User: How can a binder cover a greasy, mostly helical patch while also suiting the charged side chains around it? That is the problem this site on an SCP2 domain-containing protein poses for a 78-residue minibinder.

Target: MFDRLTETCGKGSAIAALAPDLHWDLMLQTGDNEYAIRIENGAVIAANAGPHVMPSWQTRLAAPTEEWAAFLEPVPGPGHHDIIALLRRGAMRFEGDLHPLMANLYYTKRMLASLRPEVAT

Starting binder: PTLTLNKNRVETLEQEHDGKKLTFYIWLDEDDDEIGVAYKDNDRFLVYYVPLEEAEGKLIVEDFDGKEIVIEVDIEIQ

A model of the two together, with the target as the first chain:
């Protein structure tokens, strides 16, 4: 699900340039699955599916797989398009150190949205 | 103080409330009609949206006990 982040947000990407000083160990949980995302200088350098042994993460975003799937649709519906909306509906939990997430909220939204398929007109 | 907001920018400020130093995150929502305000108190993360027409000279949110927190800021949209 998230392994393409190293391609869409890798070194030299436009998204990496949005937060060039960001170093962030992020865990994305989809139901029972966990994906370890490592960010260095704003670039996603690793996006590893589980299982994990003693994983190290600073921030965890957790939601059911169906909520992540709805968020990642090419044009998500209202209430499914914004991780803050998911949080407020109780569909997603924000856990751990939330400063890197909130201080870089724009980066985080763009990084996750980069996985959405392109929409043909 | 004046905060300049746009869709690329989250402002951070610290303010004491009830003897605690709280860090507030302030941003413009995706529809450009509300100001998002978030902060963490112990293990609880609180998020409020304030309509732009109510954000004149201050932002008013609540602590977990329902007490008012007043953040005195001028908001500029860029």
């Amino acid at each position: 699900m998230f392994d393409r982040l190293t391609e869409t947000c890798g070194k030299g990407s436009a998204i990496a340039a949005l937060a060039p000083d960001l170093h962030w160990d992020l865990m994305l949980q989809t139901g029972d699955n966990e994906y370890a995302i490592r960010i260095e200088n704003g670039a996603v350098i690793a996006a590893n599916a589980g299982p994990h042994v003693m994983p190290s993460w600073q921030t965890r975003l957790a939601a059911p797989t169906e909520e992540w799937a709805a968020f990642l649709e090419p044009v998500p519906g209202p209430g499914h398009h914004d991780i803050i909306a998911l949080l407020r509906r109780g569909a997603m939990r924000f856990e751990g150190d939330l400063h890197p997430l909130m201080a870089n909220l724009y980066y985080t939204k763009r990084m996750l949205a980069s996985l959405r398929p392109e929409v043909a007109t | 103080p004046t905060l300049t907001l746009n869709k690329n920018r989250v402002e951070t400020l610290e303010q004491e409330h009830d003897g605690k130093k709280l860090t507030f995150y302030i941003w413009l929502d995706e529809d450009d009609d509300e100001i998002g305000v978030a902060y963490k108190d112990n293990d609880r993360f609180l998020v409020y949206y304030v309509p732009l027409e109510e954000a004149e000279g201050k932002l008013i949110v609540e602590d977990f006990d329902g007490k008012e927190i007043v953040i005195e800021v001028d908001i500029e949209i860029q």

Reply: The starting design uses aromatic side chains on its strands. Binder Phe45 lies against target Leu87, Phe94, Leu98 and Met102, and binder Tyr25 and Trp27 also meet that methionine. Binder Val47 and Tyr49 rest on target Arg88, while binder Glu30, in a loop, pairs with target Lys109. All structures and mutation effects here come from computation, not laboratory measurement.

User: What happens with N8D and A38Q?

Reply: The variant ranks far worse than the start and is dropped. Originally, binder loop residue Asn8 hydrogen-bonds to target Arg110, and Ala38, on a binder strand, grazes target Met102. The variant has no reliable predicted pose, so contacts cannot show which mutation is responsible.

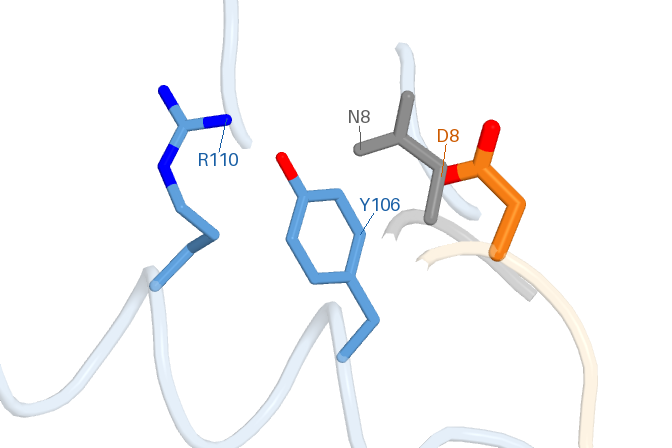
N8D near target Tyr106 and Arg110, with the old side chain gray, the new one orange and target residues blue. Throughout, dashed lines are the polar contacts of just the one model drawn; some don't hold up in repeat predictions, and the text doesn't count them.

User: What about N8E with V10T?

Reply: This pair is predicted to boost binding and becomes the best design so far. Binder Glu8 lies against target Tyr106, replacing the hydrogen bond to Arg110. In the binder's loop, Val10 only brushed the target, whereas Thr10 contacts target Met102 and hydrogen-bonds to its backbone. Threonine offers a hydroxyl in a side chain of about valine's size, which plausibly helps, though either mutation could supply the gain.

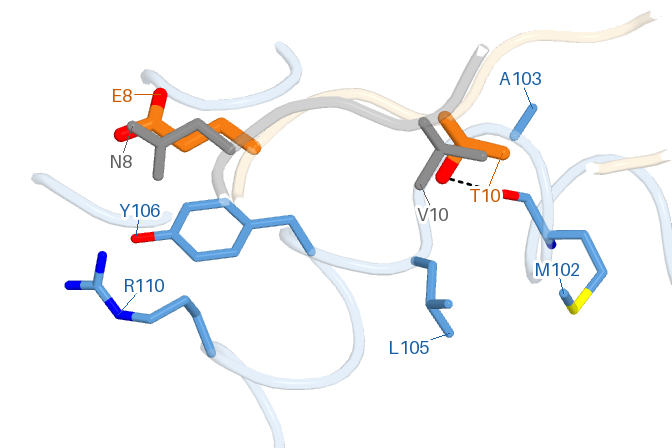
V10T and N8E beside target Met102, Ala103, Tyr106 and Arg110.

User: And T10P with V70I?

Reply: It scores below the best design so far. Binder Pro10 touches target Ala103 but loses the hydrogen bond to Met102, as expected of a residue with neither a hydroxyl nor a backbone NH. Binder Lys40 also loses its bond to the backbone of target Gly96. Binder strand position 70 has no lasting contact either way, making proline the likelier cause.

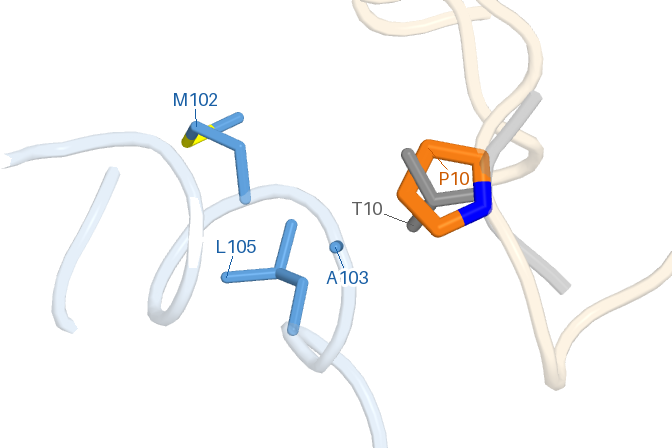
T10P beside target Met102, Ala103 and Leu105.

User: How do D31Y and D32T fare?

Reply: The modelled interaction gets stronger, and both carry forward. Neither aspartate in this binder loop held on to the target. Tyr31 now lies against target His81 and Asp82 and hydrogen-bonds to the His81 backbone, while binder Thr32 remains uninvolved. Binder Asp29 gains a salt bridge to target Lys109 but approaches Asp82, and binder Trp27 and Tyr49 leave target Ile84. Both the added ring and the reduced negative charge near an acidic target residue may contribute.

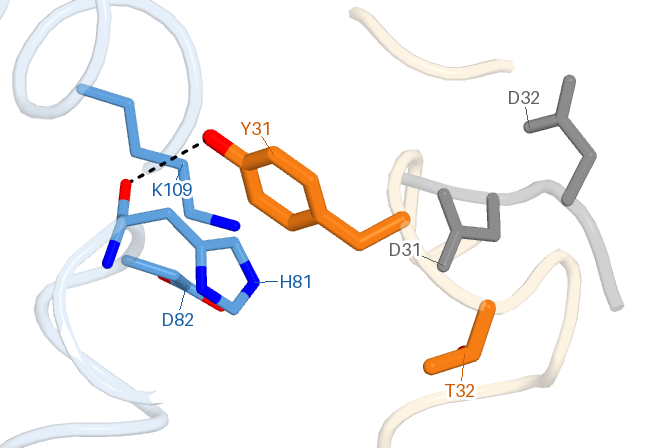
D31Y and D32T near target His81, Asp82 and Lys109.

User: What do P1G and E8R do?

Reply: They rank better, and both are kept. Binder position 1 has no persistent contact before or after. Binder Arg8 rests on target Tyr106, as the glutamate did, and binder Glu30 gains a salt bridge to target Arg110. Arginine's flat, positive end can suit an aromatic ring, a possible explanation that this pair does not isolate.

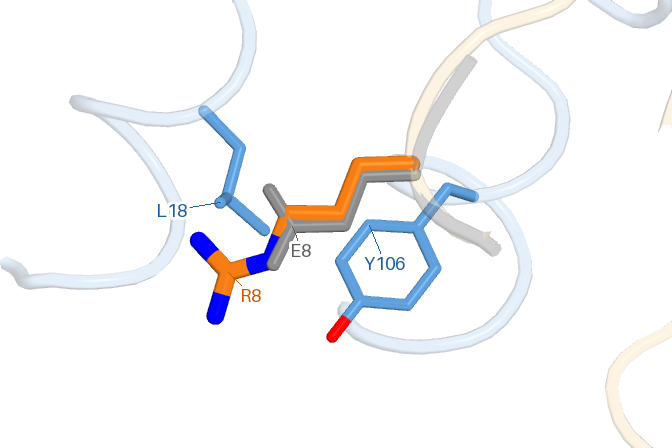
E8R near target Leu18 and Tyr106.

User: How about V47I and Y49F?

Reply: That variant scores far below the best design so far. On the binder strand bearing Phe45, Ile47 meets target Leu87 where valine met Arg88. Binder Phe49 keeps target Arg88 and adds Ile84. However, binder Phe45 loses target Leu87, binder Thr10 loses target Ala103, and binder Glu30 nears the like-charged target Asp82. Even conservative changes seem able to unsettle neighboring contacts.

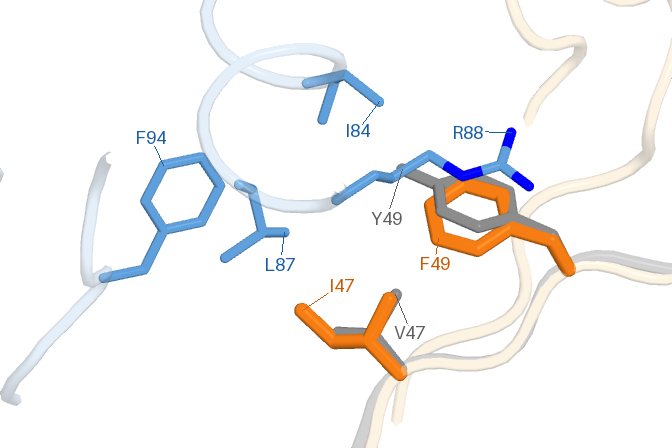
Y49F and V47I near target Ile84, Leu87 and Arg88, with the old binder overlaid on the new pose.

User: What comes of E30D with V47W?

Reply: The modelled interaction gets much weaker. The shorter binder Asp30 keeps the salt bridge to target Lys109, loses the one to Arg110 and sits near Asp82. Binder Trp47 trades target Arg88 for Leu87, which binder Phe45 again loses. Both larger residues at position 47 thus appear to compete with Phe45, although each comes with a second mutation.

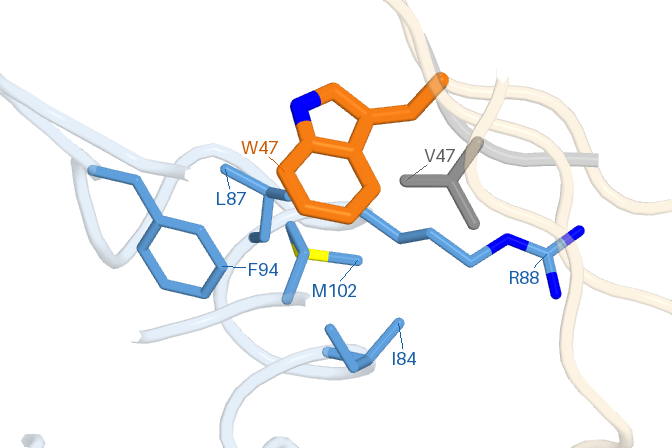
V47W among target Ile84, Leu87, Arg88 and Phe94.

User: And D29A with Y31L?

Reply: These are predicted to diminish binding sharply. Ala29 removes a binder strand's negative charge from beside target Asp82, but makes no stable contact. Binder Leu31 only skims target His81, where tyrosine covered both His81 and Asp82, and binder Glu30 loses target Arg110. Losing the broad ring may outweigh any relief from repulsion.

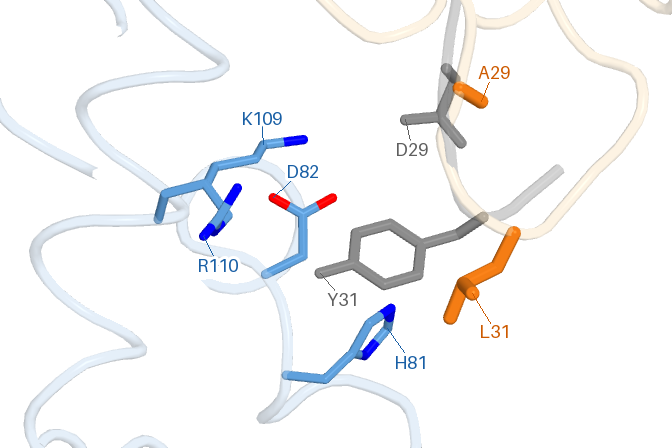
Y31L and D29A near target His81, Asp82, Lys109 and Arg110.

User: What about D29F and A38L?

Reply: The variant ranks far worse. Binder Phe29 reaches target Ile84, and binder Leu38 presses on target Met102, which alanine scarcely reached. Meanwhile, binder Thr10, Glu30 and Lys40 lose their respective contacts with target Ala103, Arg110 and Gly96. The added bulk may shift how the binder sits, buying hydrophobic contact at a cost elsewhere.

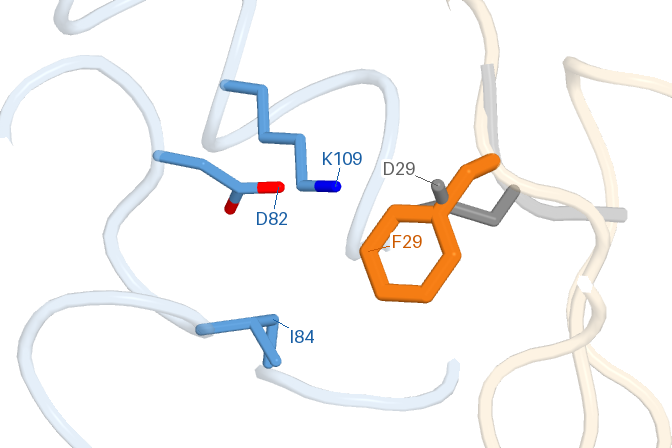
D29F near target Asp82, Ile84 and Lys109.

User: How does Y25V with Y49Q compare?

Reply: It scores far below the best design so far, and no trustworthy pose emerges. Binder Tyr25 had hydrogen-bonded to target His99 and covered both His99 and Met102, while binder Tyr49 lay on target Arg88. Removing two rings from the strands probably takes away too much contact surface, but their shares cannot be separated.

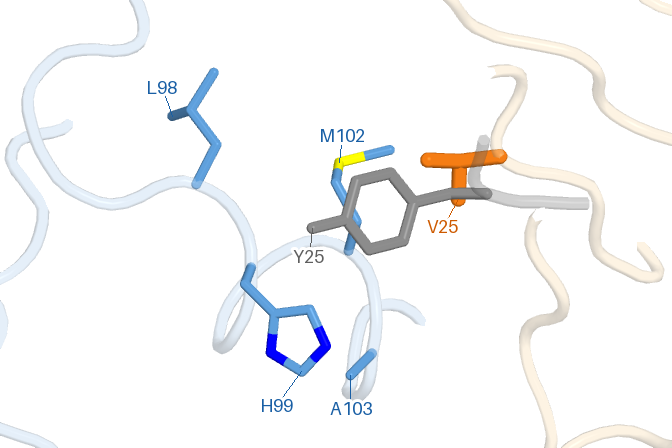
Y25V near target Leu98, His99, Met102 and Ala103.

User: And R8F with T10F?

Reply: This ranks far worse, again without a dependable pose. The mutations replace binder Arg8, which lay on target Tyr106, and binder Thr10, which fitted against target Met102 and Ala103. Phenylalanine is much larger than threonine and lacks its hydroxyl, so crowding or a lost hydrogen bond is a reasonable guess.

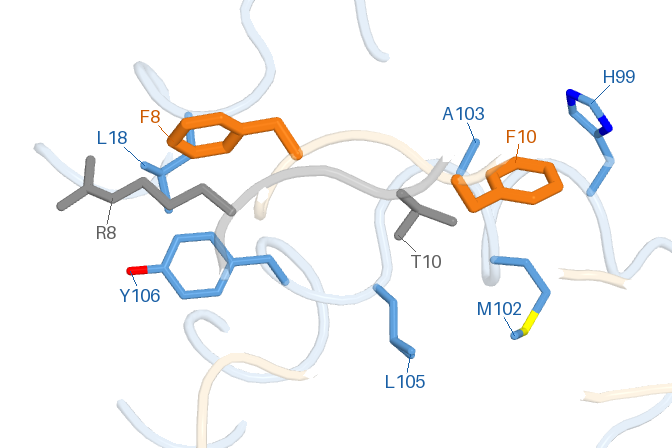
T10F and R8F near target Met102, Ala103 and Tyr106.

User: What happens with R8E and Y49Q?

Reply: A large drop in binding is predicted. Binder Glu8 still touches target Tyr106, and binder Gln49 keeps target Arg88, even adding a hydrogen bond. Yet binder Val47 loses that arginine, and binder Glu30 loses target Arg110. A flexible amide may be a poor substitute for tyrosine's ring, though the charge reversal at position 8 could also matter.

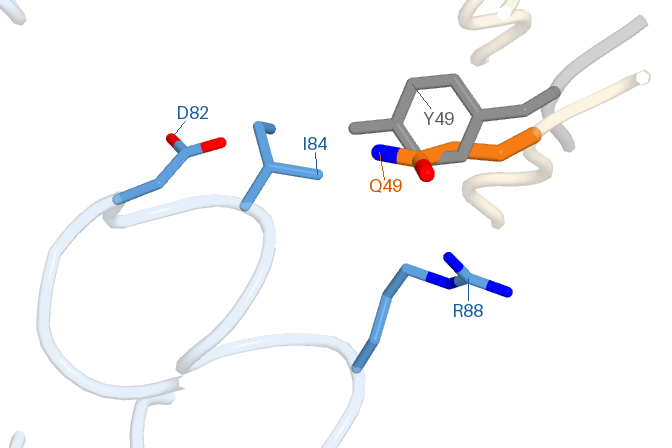
Y49Q beside target Asp82, Ile84 and Arg88.

User: What do Y31D and F64P do?

Reply: The modelled interaction gets weaker. Binder Asp31 hydrogen-bonds to target His81 but gives up the ring's packing against His81 and Asp82, and binder Glu30 parts from target Arg110. Binder loop position 64 has no sustained contact in either form. As with leucine, the missing ring at 31 is a likely cause, although proline could affect the fold.

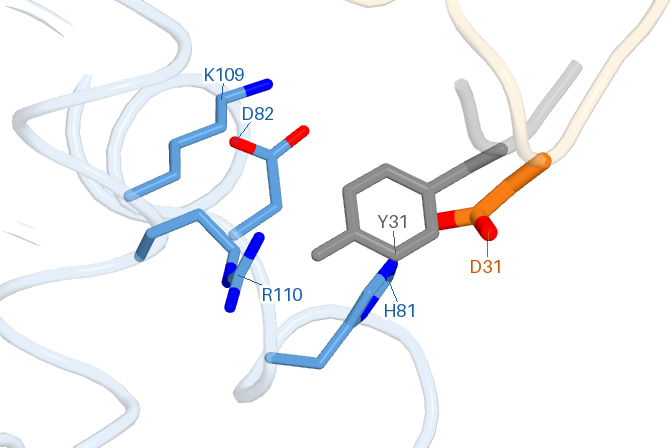
Y31D near target His81, Asp82, Lys109 and Arg110.

User: How about R8F and Y25N?

Reply: They score far below the best design so far. Binder Phe8 stays on target Tyr106, joined by binder Lys7. Binder Asn25 retains target Met102 but loses both the packing and the hydrogen bond with His99. Two smaller replacements for Tyr25 now accompany large losses, suggesting that its reach matters, though neither occurs alone.

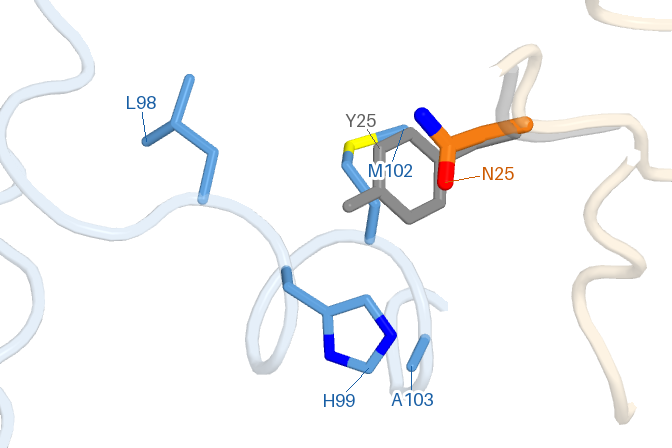
Y25N beside target Leu98, His99 and Met102.

User: And A38I with K40I?

Reply: This pair is predicted to diminish binding greatly. On one binder strand, Ile38 gains fuller contact with target Met102, and Ile40 exchanges lysine's bond to target Gly96 for contact with Leu98 and His99. Binder Phe45 loses target Met102, so the new bulk may displace existing packing. Glutamine, leucine and isoleucine at position 38 all appear in much poorer variants, hinting at limited room.

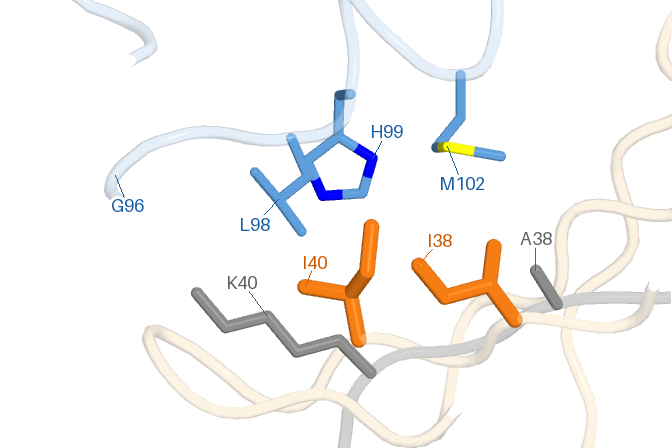
K40I and A38I near target Gly96, Leu98, His99 and Met102.

User: What about E11L and T12I?

Reply: The variant ranks better and becomes the best design so far. On this binder strand, Thr12 hardly reached target His99, whereas Ile12 settles on target Ala103, a natural nonpolar partner. Binder position 11 makes no regular contact either way, and binder Trp27 regains target Ile84. This packing may offset the contacts that binder Glu30, Tyr31 and Lys40 lose with target Arg110, Asp82 and Gly96, respectively. It also suggests that losing the Arg110 salt bridge does not by itself explain the earlier declines.

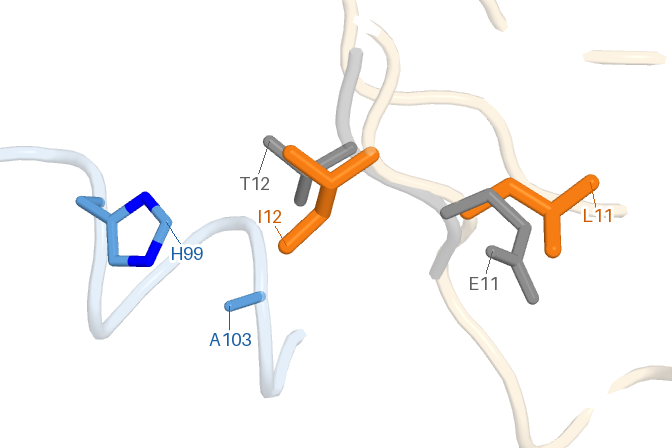
T12I and E11L near target His99 and Ala103.

User: Which design comes out best overall?

Reply: That latest variant, which ranks far better than the start and has a confidently predicted interface. It carries P1G, N8R, V10T, E11L, T12I, D31Y and D32T.

Final binder: GTLTLNKRRTLILEQEHDGKKLTFYIWLDEYTDEIGVAYKDNDRFLVYYVPLEEAEGKLIVEDFDGKEIVIEVDIEIQ

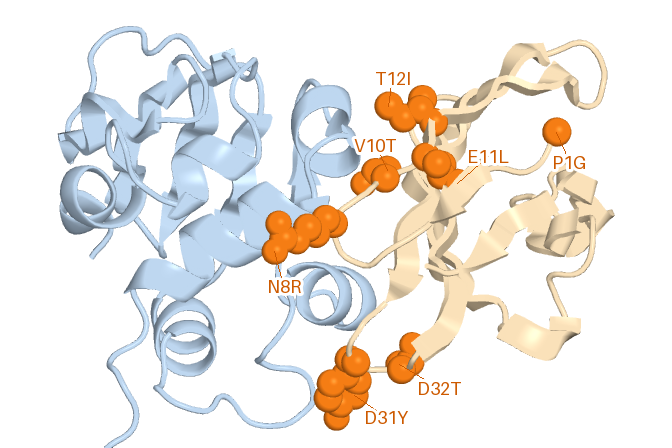
The final complex, with the target pale blue, the binder pale orange and side chains that differ from the start as orange spheres.

User: So what does this target want from a binder?

Reply: The predictions favor an aromatic center, with binder Tyr25 bonding to target His99 and joining binder Trp27 and Phe45 around target Met102 and its nonpolar neighbors. They also favor keeping binder Val47 and Tyr49 against target Arg88.

Around that center, the preferred binder has arginine at 8 for target Tyr106, a small hydrogen-bonding residue at 10 for the target Met102 backbone, a nonpolar side chain at 12 for target Ala103, and a ring at 31 for target His81. Because the mutations come in pairs, these individual preferences are inferences.

The predictions argue against enlarging binder positions 38 and 47, replacing the tyrosines at 25, 31 and 49, or putting proline or phenylalanine at 10. Added hydrophobic contact appears least useful when it pushes binder Phe45 off its partners.